# Minibinder substitutions against a Rikenellaceae protein

The starting design is a helical, 77-residue minibinder against a carboxypeptidase regulatory-like domain-containing protein from Rikenellaceae. All structures and binding outcomes here are computer predictions, not measurements.

Target sequence: MRKLLLLFLFLGGAVFAGAREQWVTGHVFIRSTMQAMPFASVWLLDPQTGEPEYAAFTSVDGWYDFGNVEMDRAYLLKVTAPGCETVTKKIKPRYDANVQPNITCNIALERTPDAGMLMPAAMYVPAEIAPDAVTIEDVYGHIPGVIYEDGFFTDANGANVRILFNGYVMYSSSYEELCELVTAKDIVSIDYYDLSDTDSPYYAGVLDFRINIPGNDALAITEPLMENPSWDI

Starting design: MYEAFKRLSNKNKVKIVEFFSNNRTLIISLMKEANATGDKEKQISKVAEILKKSVPDLSIEELKEVLETLFADFLDQ

The binder lies across the target's strands, mainly through helix 2. Binder F5, I16, V17, F20 and L70 gather around target F57, and V17 also reaches target S41, W43, A55 and A56. Binder S21 and R24 hydrogen-bond to target S41, while binder K6 forms a salt bridge with target D65. Each trial is compared with the working design, the best so far.

## Trial 1: R24K + I28L + D73E

Binder R24 hydrogen-bonds to target S41 and the F39 backbone, binder D73 rests on target V60, and binder I28 has no stable partner. The predicted verdict is neutral for binding, so the starting design stays.

In a shifted pose, binder K24 and L28 make no lasting contact, E73 grazes target S59 and V60, and binder V14 gains target Y54. The arginine's hydrogen bonds appear dispensable in this combination.

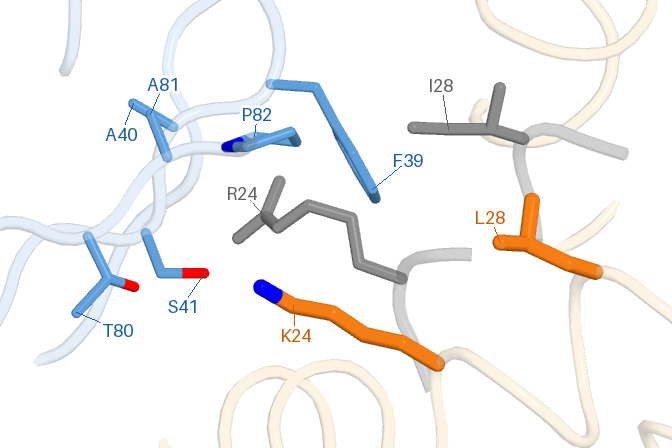
R24K and I28L near target F39, S41 and P82, with old side chains gray, new ones orange and target residues blue. Here and below, any dashes link polar atoms that lie close in one sampled model; a bond that most other predictions lack is treated as absent in the text.

## Trial 2: K13V + S21H + R24W + F74H

Binder S21 and R24 share target S41, binder F74 contacts target P38 and F39, and binder K13 brushes target A55. The computed effect on binding is unfavorable, and the set is dropped.

Binder H21 meets target W43, W24 and H74 meet target F39, and V13 still brushes target A55. The pose moves, losing the S41 hydrogen bonds and the D65 salt bridge. The new rings may not compensate for those combined losses.

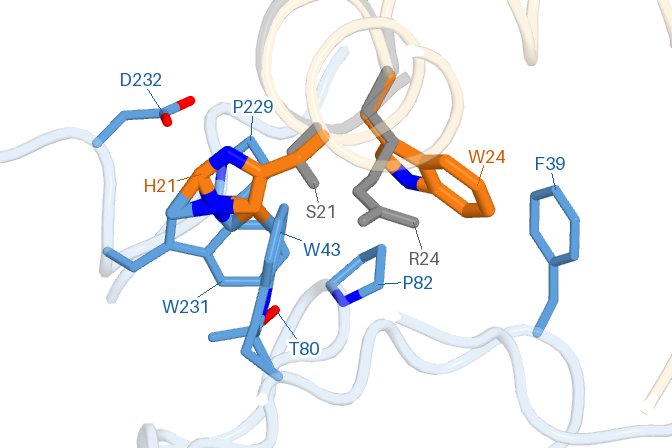
R24W and S21H near target F39, W43 and P82, with the old binder overlaid on the new pose.

## Trial 3: K13R + V17I + F74V

Binder V17 sits among target S41, W43 and A55 to F57, while binder K13 skims target A55 and binder F74 covers target P38 and F39. Predicted affinity decreases sharply, and the variant is discarded.

No reliable placement emerges. Isoleucine may crowd a snug site, or valine may leave a gap where the F74 ring was.

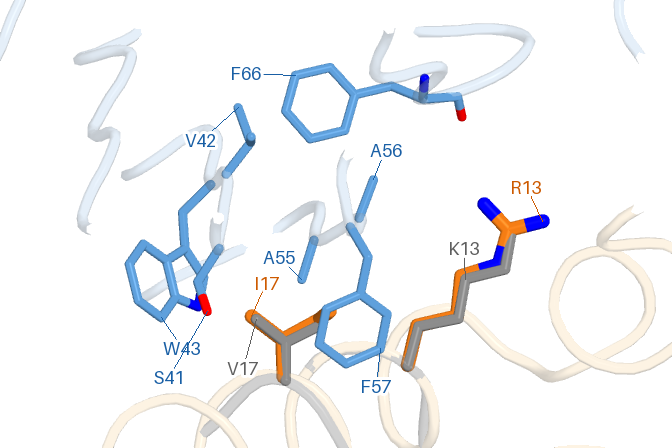
V17I and K13R on the earlier pose, near target S41, W43, A55 and F57.

## Trial 4: M1W + Y2E + V14M

Binder M1 and Y2 lightly touch target S59 and D65, respectively, and binder V14 lies against target P52 and A55. The set is a large downgrade to modelled binding and is not kept.

The position of the binder becomes uncertain. V14 has the firmest original contacts, so an overlong methionine is a plausible but unisolated cause.

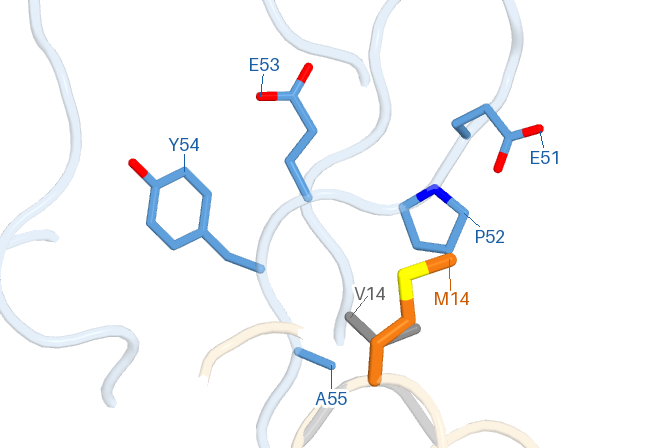
V14M on the earlier pose, beside target P52, Y54 and A55.

## Trial 5: K6R + F20T + S21Y + I27L

Binder K6 pairs with target D65, F20 contacts target F39 and F57, and S21 bonds to target S41. Binder I27 has no regular partner. The predicted verdict is destabilizing for binding, so the starting design remains.

In the altered pose, binder R6 keeps the salt bridge and adds target W23, Y21 reaches target T80, and L27 stays unengaged. Binder T20 retains only target F57, and the S41 hydrogen bonds disappear. Reduced nonpolar coverage and a bulky tyrosine could both contribute.

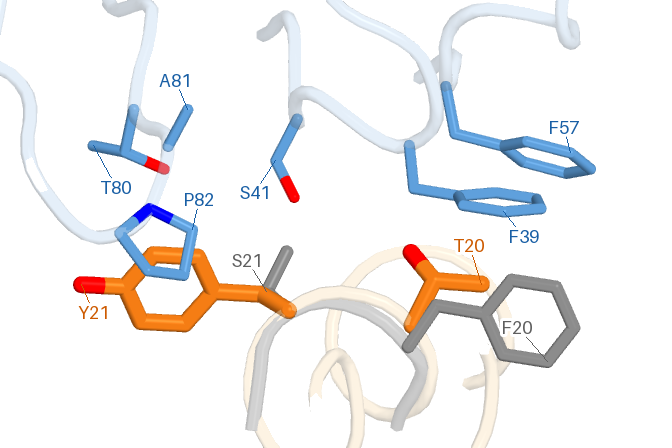
S21Y and F20T near target S41, F57 and T80, with the old binder superimposed.

## Trial 6: M1H + Y2E

Binder M1 and Y2 make only glancing contact with target S59 and D65. The computed effect on binding is essentially null, and neither is adopted.

Neither replacement engages the target consistently, suggesting that this terminus contributes little so far. The tolerance of Y2E also points toward V14M or M1W in trial 4.

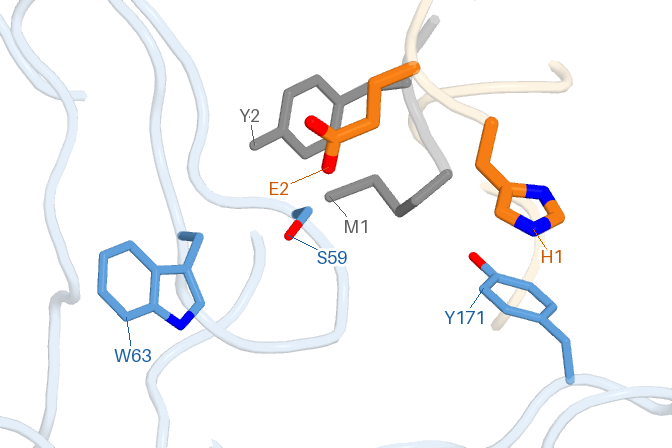
Y2E and M1H with target S59, W63 and Y171, the old binder overlaid.

## Trial 7: Y2S + I16N

Binder Y2 grazes target D65, and binder I16 leans on target F57. Predicted affinity falls steeply, and the pair is rejected.

The complex has no dependable arrangement. Since position 2 tolerates glutamate, I16N is the likelier cause: asparagine is polar and a poor helix former, and may disturb the binder's own packing.

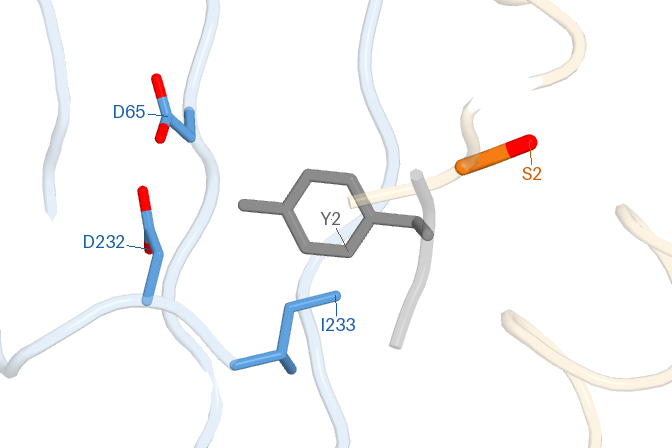
Y2S on the earlier pose, with target D65, D232 and I233.

## Trial 8: Y2Q + E33L

Binder Y2 lies at the edge of target D65, while binder E33, in helix 2, has no persistent contact. The pair is an upgrade to modelled binding and enters the working design.

The pose adjusts, with binder Q2 skimming target F57 to S59 and binder V14 gaining target Y54. Binder L33 meets target Y168. Exchanging a charge for leucine probably opens a hydrophobic contact with another region of the target, although neither substitution is tested alone.

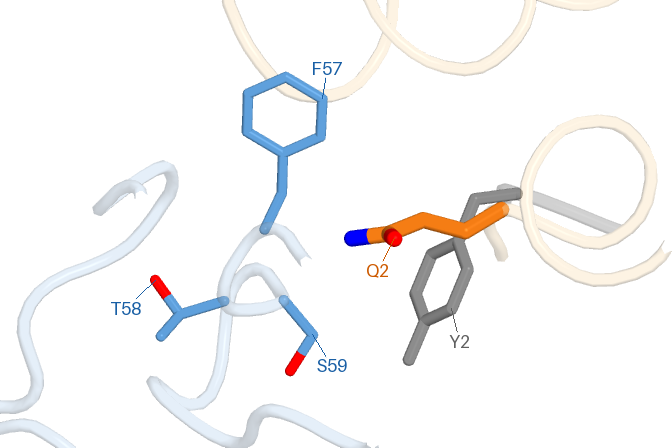
Y2Q beside target F57, T58 and S59, with the old binder superimposed.

## Trial 9: N22E + L30E + K32M + A36Y

Along helix 2, binder N22 contacts target P201 and Y202, L30 brushes target V169, and K32 and A36 are unengaged. The predicted verdict is stabilizing for binding, and all four are carried forward.

The binder resettles and its E22 loses contact. Binder E30 lies against target Y171 and hydrogen-bonds to S174, binder M32 meets target M170, and binder Y36 reaches target L181 and I213. Unchanged binder L26 gains target V169 to Y171. Broader coverage of this largely hydrophobic surface likely explains the gain.

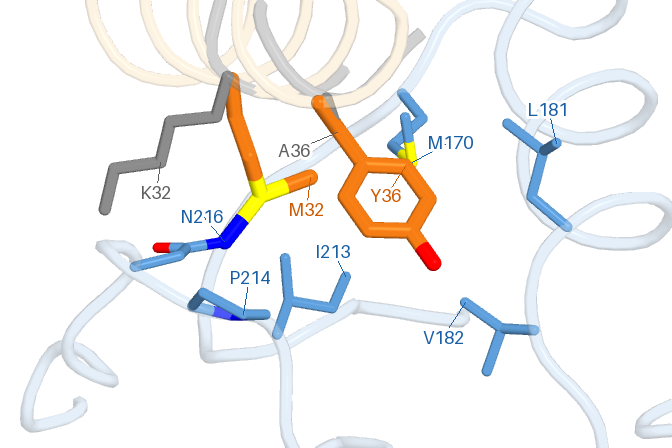
A36Y and K32M near target M170, L181 and I213, with the old binder overlaid.

## Trial 10: Q2Y + L26F + S29G

Binder Q2 skims target F57 to S59, and L26 covers target V169 to Y171 and W231. Binder S29 touches target M170 and bonds to the V169 backbone. The computed effect on binding is negligible, leaving the working design unchanged.

Binder Y2 sits more firmly and bonds to the target T58 backbone. Binder F26 loses target V169, and G29 gives up serine's hydrogen bond. Gains and losses may cancel.

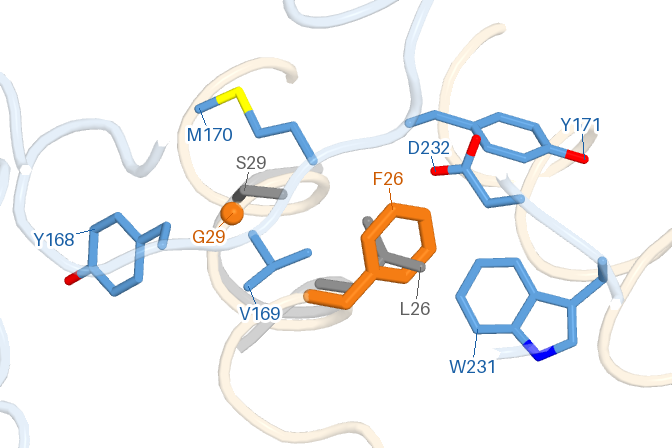
L26F and S29G near target V169, M170, Y171 and W231.

## Trial 11: F5Y + F74L

Binder F5 rests against target A56 and F57, and binder F74 against target F39. Predicted affinity decreases, so both phenylalanines stay.

Binder L74 still reaches target F39. Binder Y5 trades its packing for a hydrogen bond to the target A55 backbone, and binder I16 loses target F57. A hydroxyl may suit this nonpolar patch poorly, though the smaller leucine could also matter.

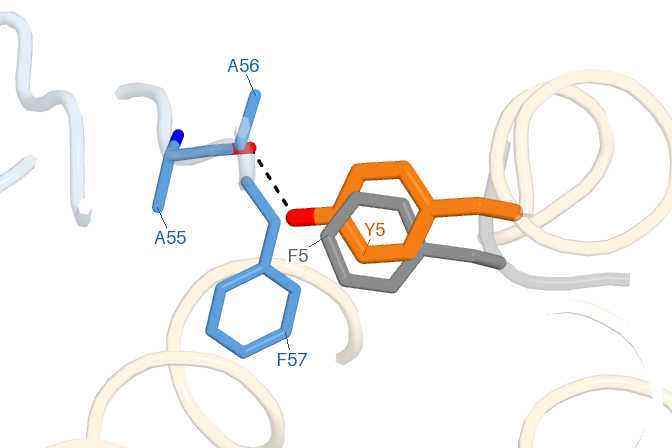
F5Y beside target A55, A56 and F57.

## Trial 12: E18N + Q43Y + L70M

Binder E18 grazes target W43 and P52, Q43 in helix 3 grazes target S174 and E177, and L70 in helix 4 contacts target F57. The set is an upgrade to modelled binding and joins the working design.

Binder N18 hydrogen-bonds to target W43, binder Y43 both lies against and bonds to target E177, and binder M70 moves to target F39. Binder S29 gains a bond to the target Y171 backbone. These additions apparently outweigh the loss of target F57 by binder I16 and V17, and of target S41 by binder S21.

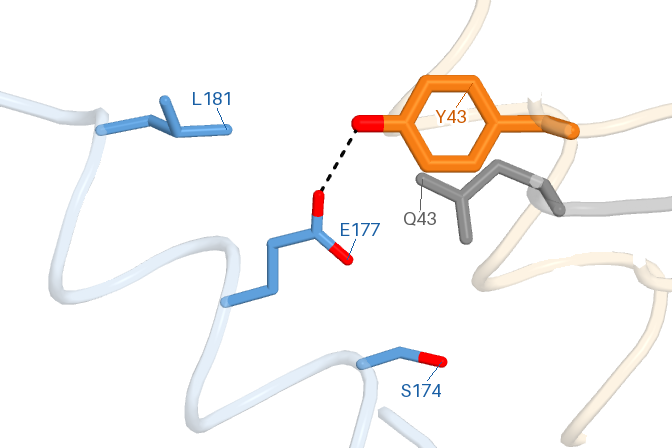
Q43Y near target S174, E177 and L181.

## Trial 13: Q2L + N18G

Binder Q2 now rests on target F57 and bonds to its backbone, while binder N18 bonds to target W43. The predicted verdict is destabilizing for binding, and the pair is set aside.

Binder L2 disengages and G18 only brushes target W43. Neither offers a polar side chain, and glycine may also loosen helix 2. A restored bond from binder S21 to target S41 seems insufficient compensation.

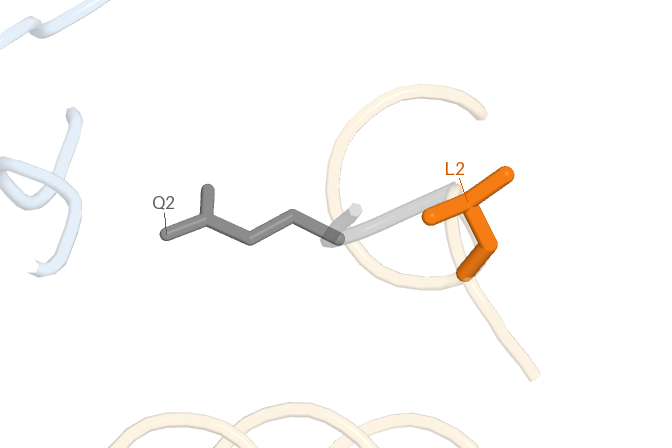
Q2L with the old binder overlaid and no target residue near enough to draw.

## Trial 14: F20L + R24Y

Binder F20 contacts target F57, and binder R24 bonds to target S41 and touches P82. The computed effect on binding is about null, so the working design stands.

Binder L20 preserves the F57 contact. Binder Y24 hydrogen-bonds to target F39, S41 and T80 and lies along T80 to P82. This richer network brings no net benefit, which the contacts do not readily explain.

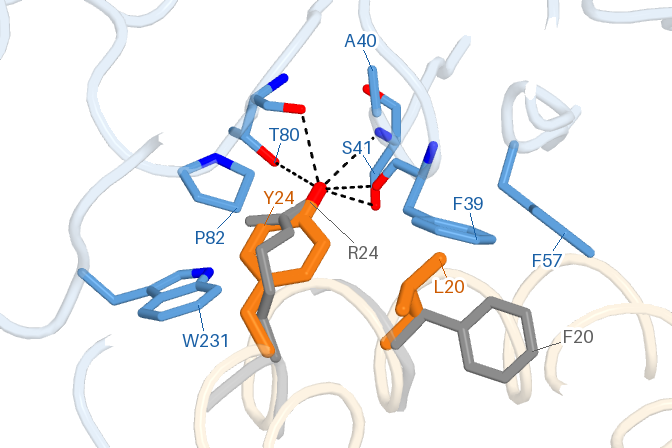
R24Y and F20L among target F39, S41, F57, T80 and P82.

## Trial 15: V17L + R24L + S29V

Binder V17 nestles among target S41, W43, A55 and A56, and R24 bonds to target S41. Binder S29 touches target M170 and bonds to the Y171 backbone. Predicted affinity drops greatly, and none is retained.

No trustworthy pose results. Positions 24 and 29 have each lost hydrogen bonds in neutral trials, whereas both enlargements of V17 accompany large losses. Crowding at position 17 is therefore plausible, though unproven.

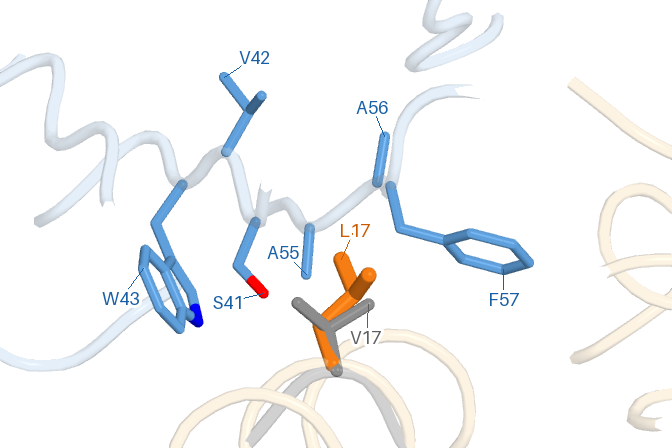
V17L on the earlier pose, among target S41, W43, A55 and A56.

## Trial 16: N18S + M32R + Y36I

Binder N18 bonds to target W43, and M32 contacts target F165, Y168 and M170. Binder Y36 sits among target L181, V182, I211 and P214, bonding to D186 and the L181 backbone. The set is a major downgrade to modelled binding and is discarded.

The binder shifts: its S18 merely grazes target W43, R32 brushes target Y193, and I36 lands on target L195 and V206. Placing a charge against hydrophobic residues and removing tyrosine's ring and hydroxyl probably dislodge this end of helix 2.

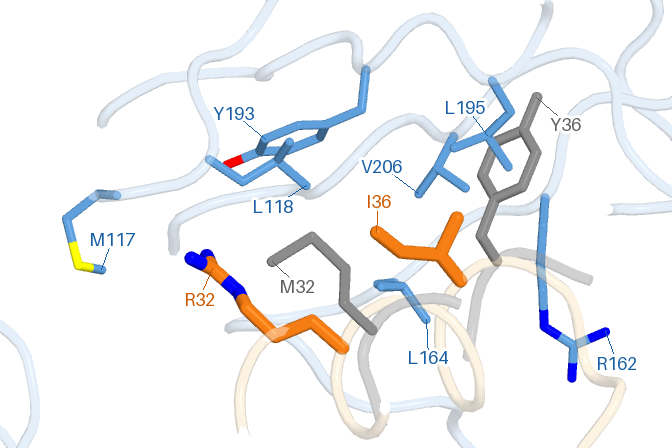
Y36I and M32R near target Y193, L195 and V206, with the old binder superimposed.

## Trial 17: F5M + I28H + L33M

Binder F5 contacts target A56 and F57, I28 contacts target Y168, and L33 lies against target S174, E177 and L178. The predicted verdict is destabilizing for binding, so the working design is kept.

Binder H28 keeps target Y168 and M33 stays by target E177 and L178, but M5 only skims target F57. The pose moves and the D65 salt bridge breaks. As with F5Y, weakened packing at position 5 may be responsible.

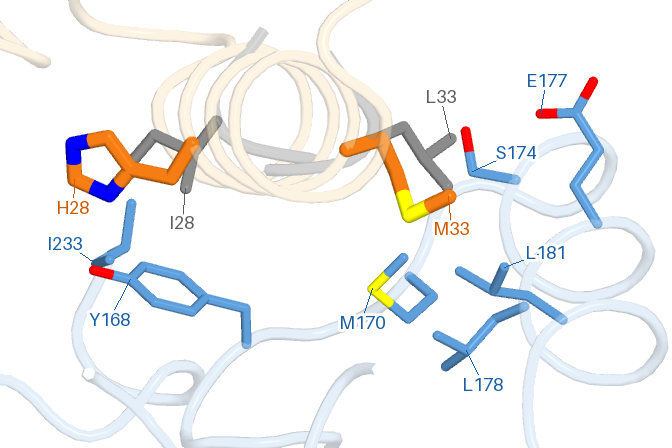
L33M and I28H near target Y168, M170, E177 and L178.

## The final design and what the target wants

The best design comes from trial 12 and carries Y2Q + E18N + N22E + L30E + K32M + E33L + A36Y + Q43Y + L70M. Its predicted binding is far better than the start's, with a confidently modelled interface.

Final design: MQEAFKRLSNKNKVKIVNFFSENRTLIISEMMLANYTGDKEKYISKVAEILKKSVPDLSIEELKEVLETMFADFLDQ

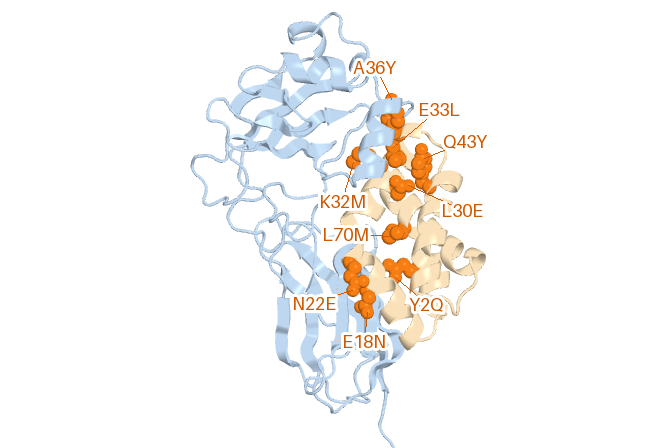
The final complex, with the target pale blue, the binder pale orange and substituted side chains as orange spheres.

The predictions favor a long helix 2 spanning two target regions, although grouped substitutions leave individual contributions uncertain. Around target W43 and A55 to F57, they favor binder phenylalanine at 5, compact valines at 14 and 17, a nonpolar residue at 16, phenylalanine or leucine at 20, and asparagine at 18 to bond with W43. Binder K6 complements target D65.

From target F165 to D186, they favor hydrophobic binder M32 and L33, with Y36 supplying both a ring and a hydroxyl near target L181 and D186. Binder S29 and E30 add hydrogen bonds, while binder Y43, K42 and K46 engage target E177. Binder positions 2 and 24 accept several side chains.

The predictions argue against enlarging binder 14 or 17, making 16 polar, replacing F5 or F74, putting glycine at 18, or combining a charge at 32 with loss of Y36.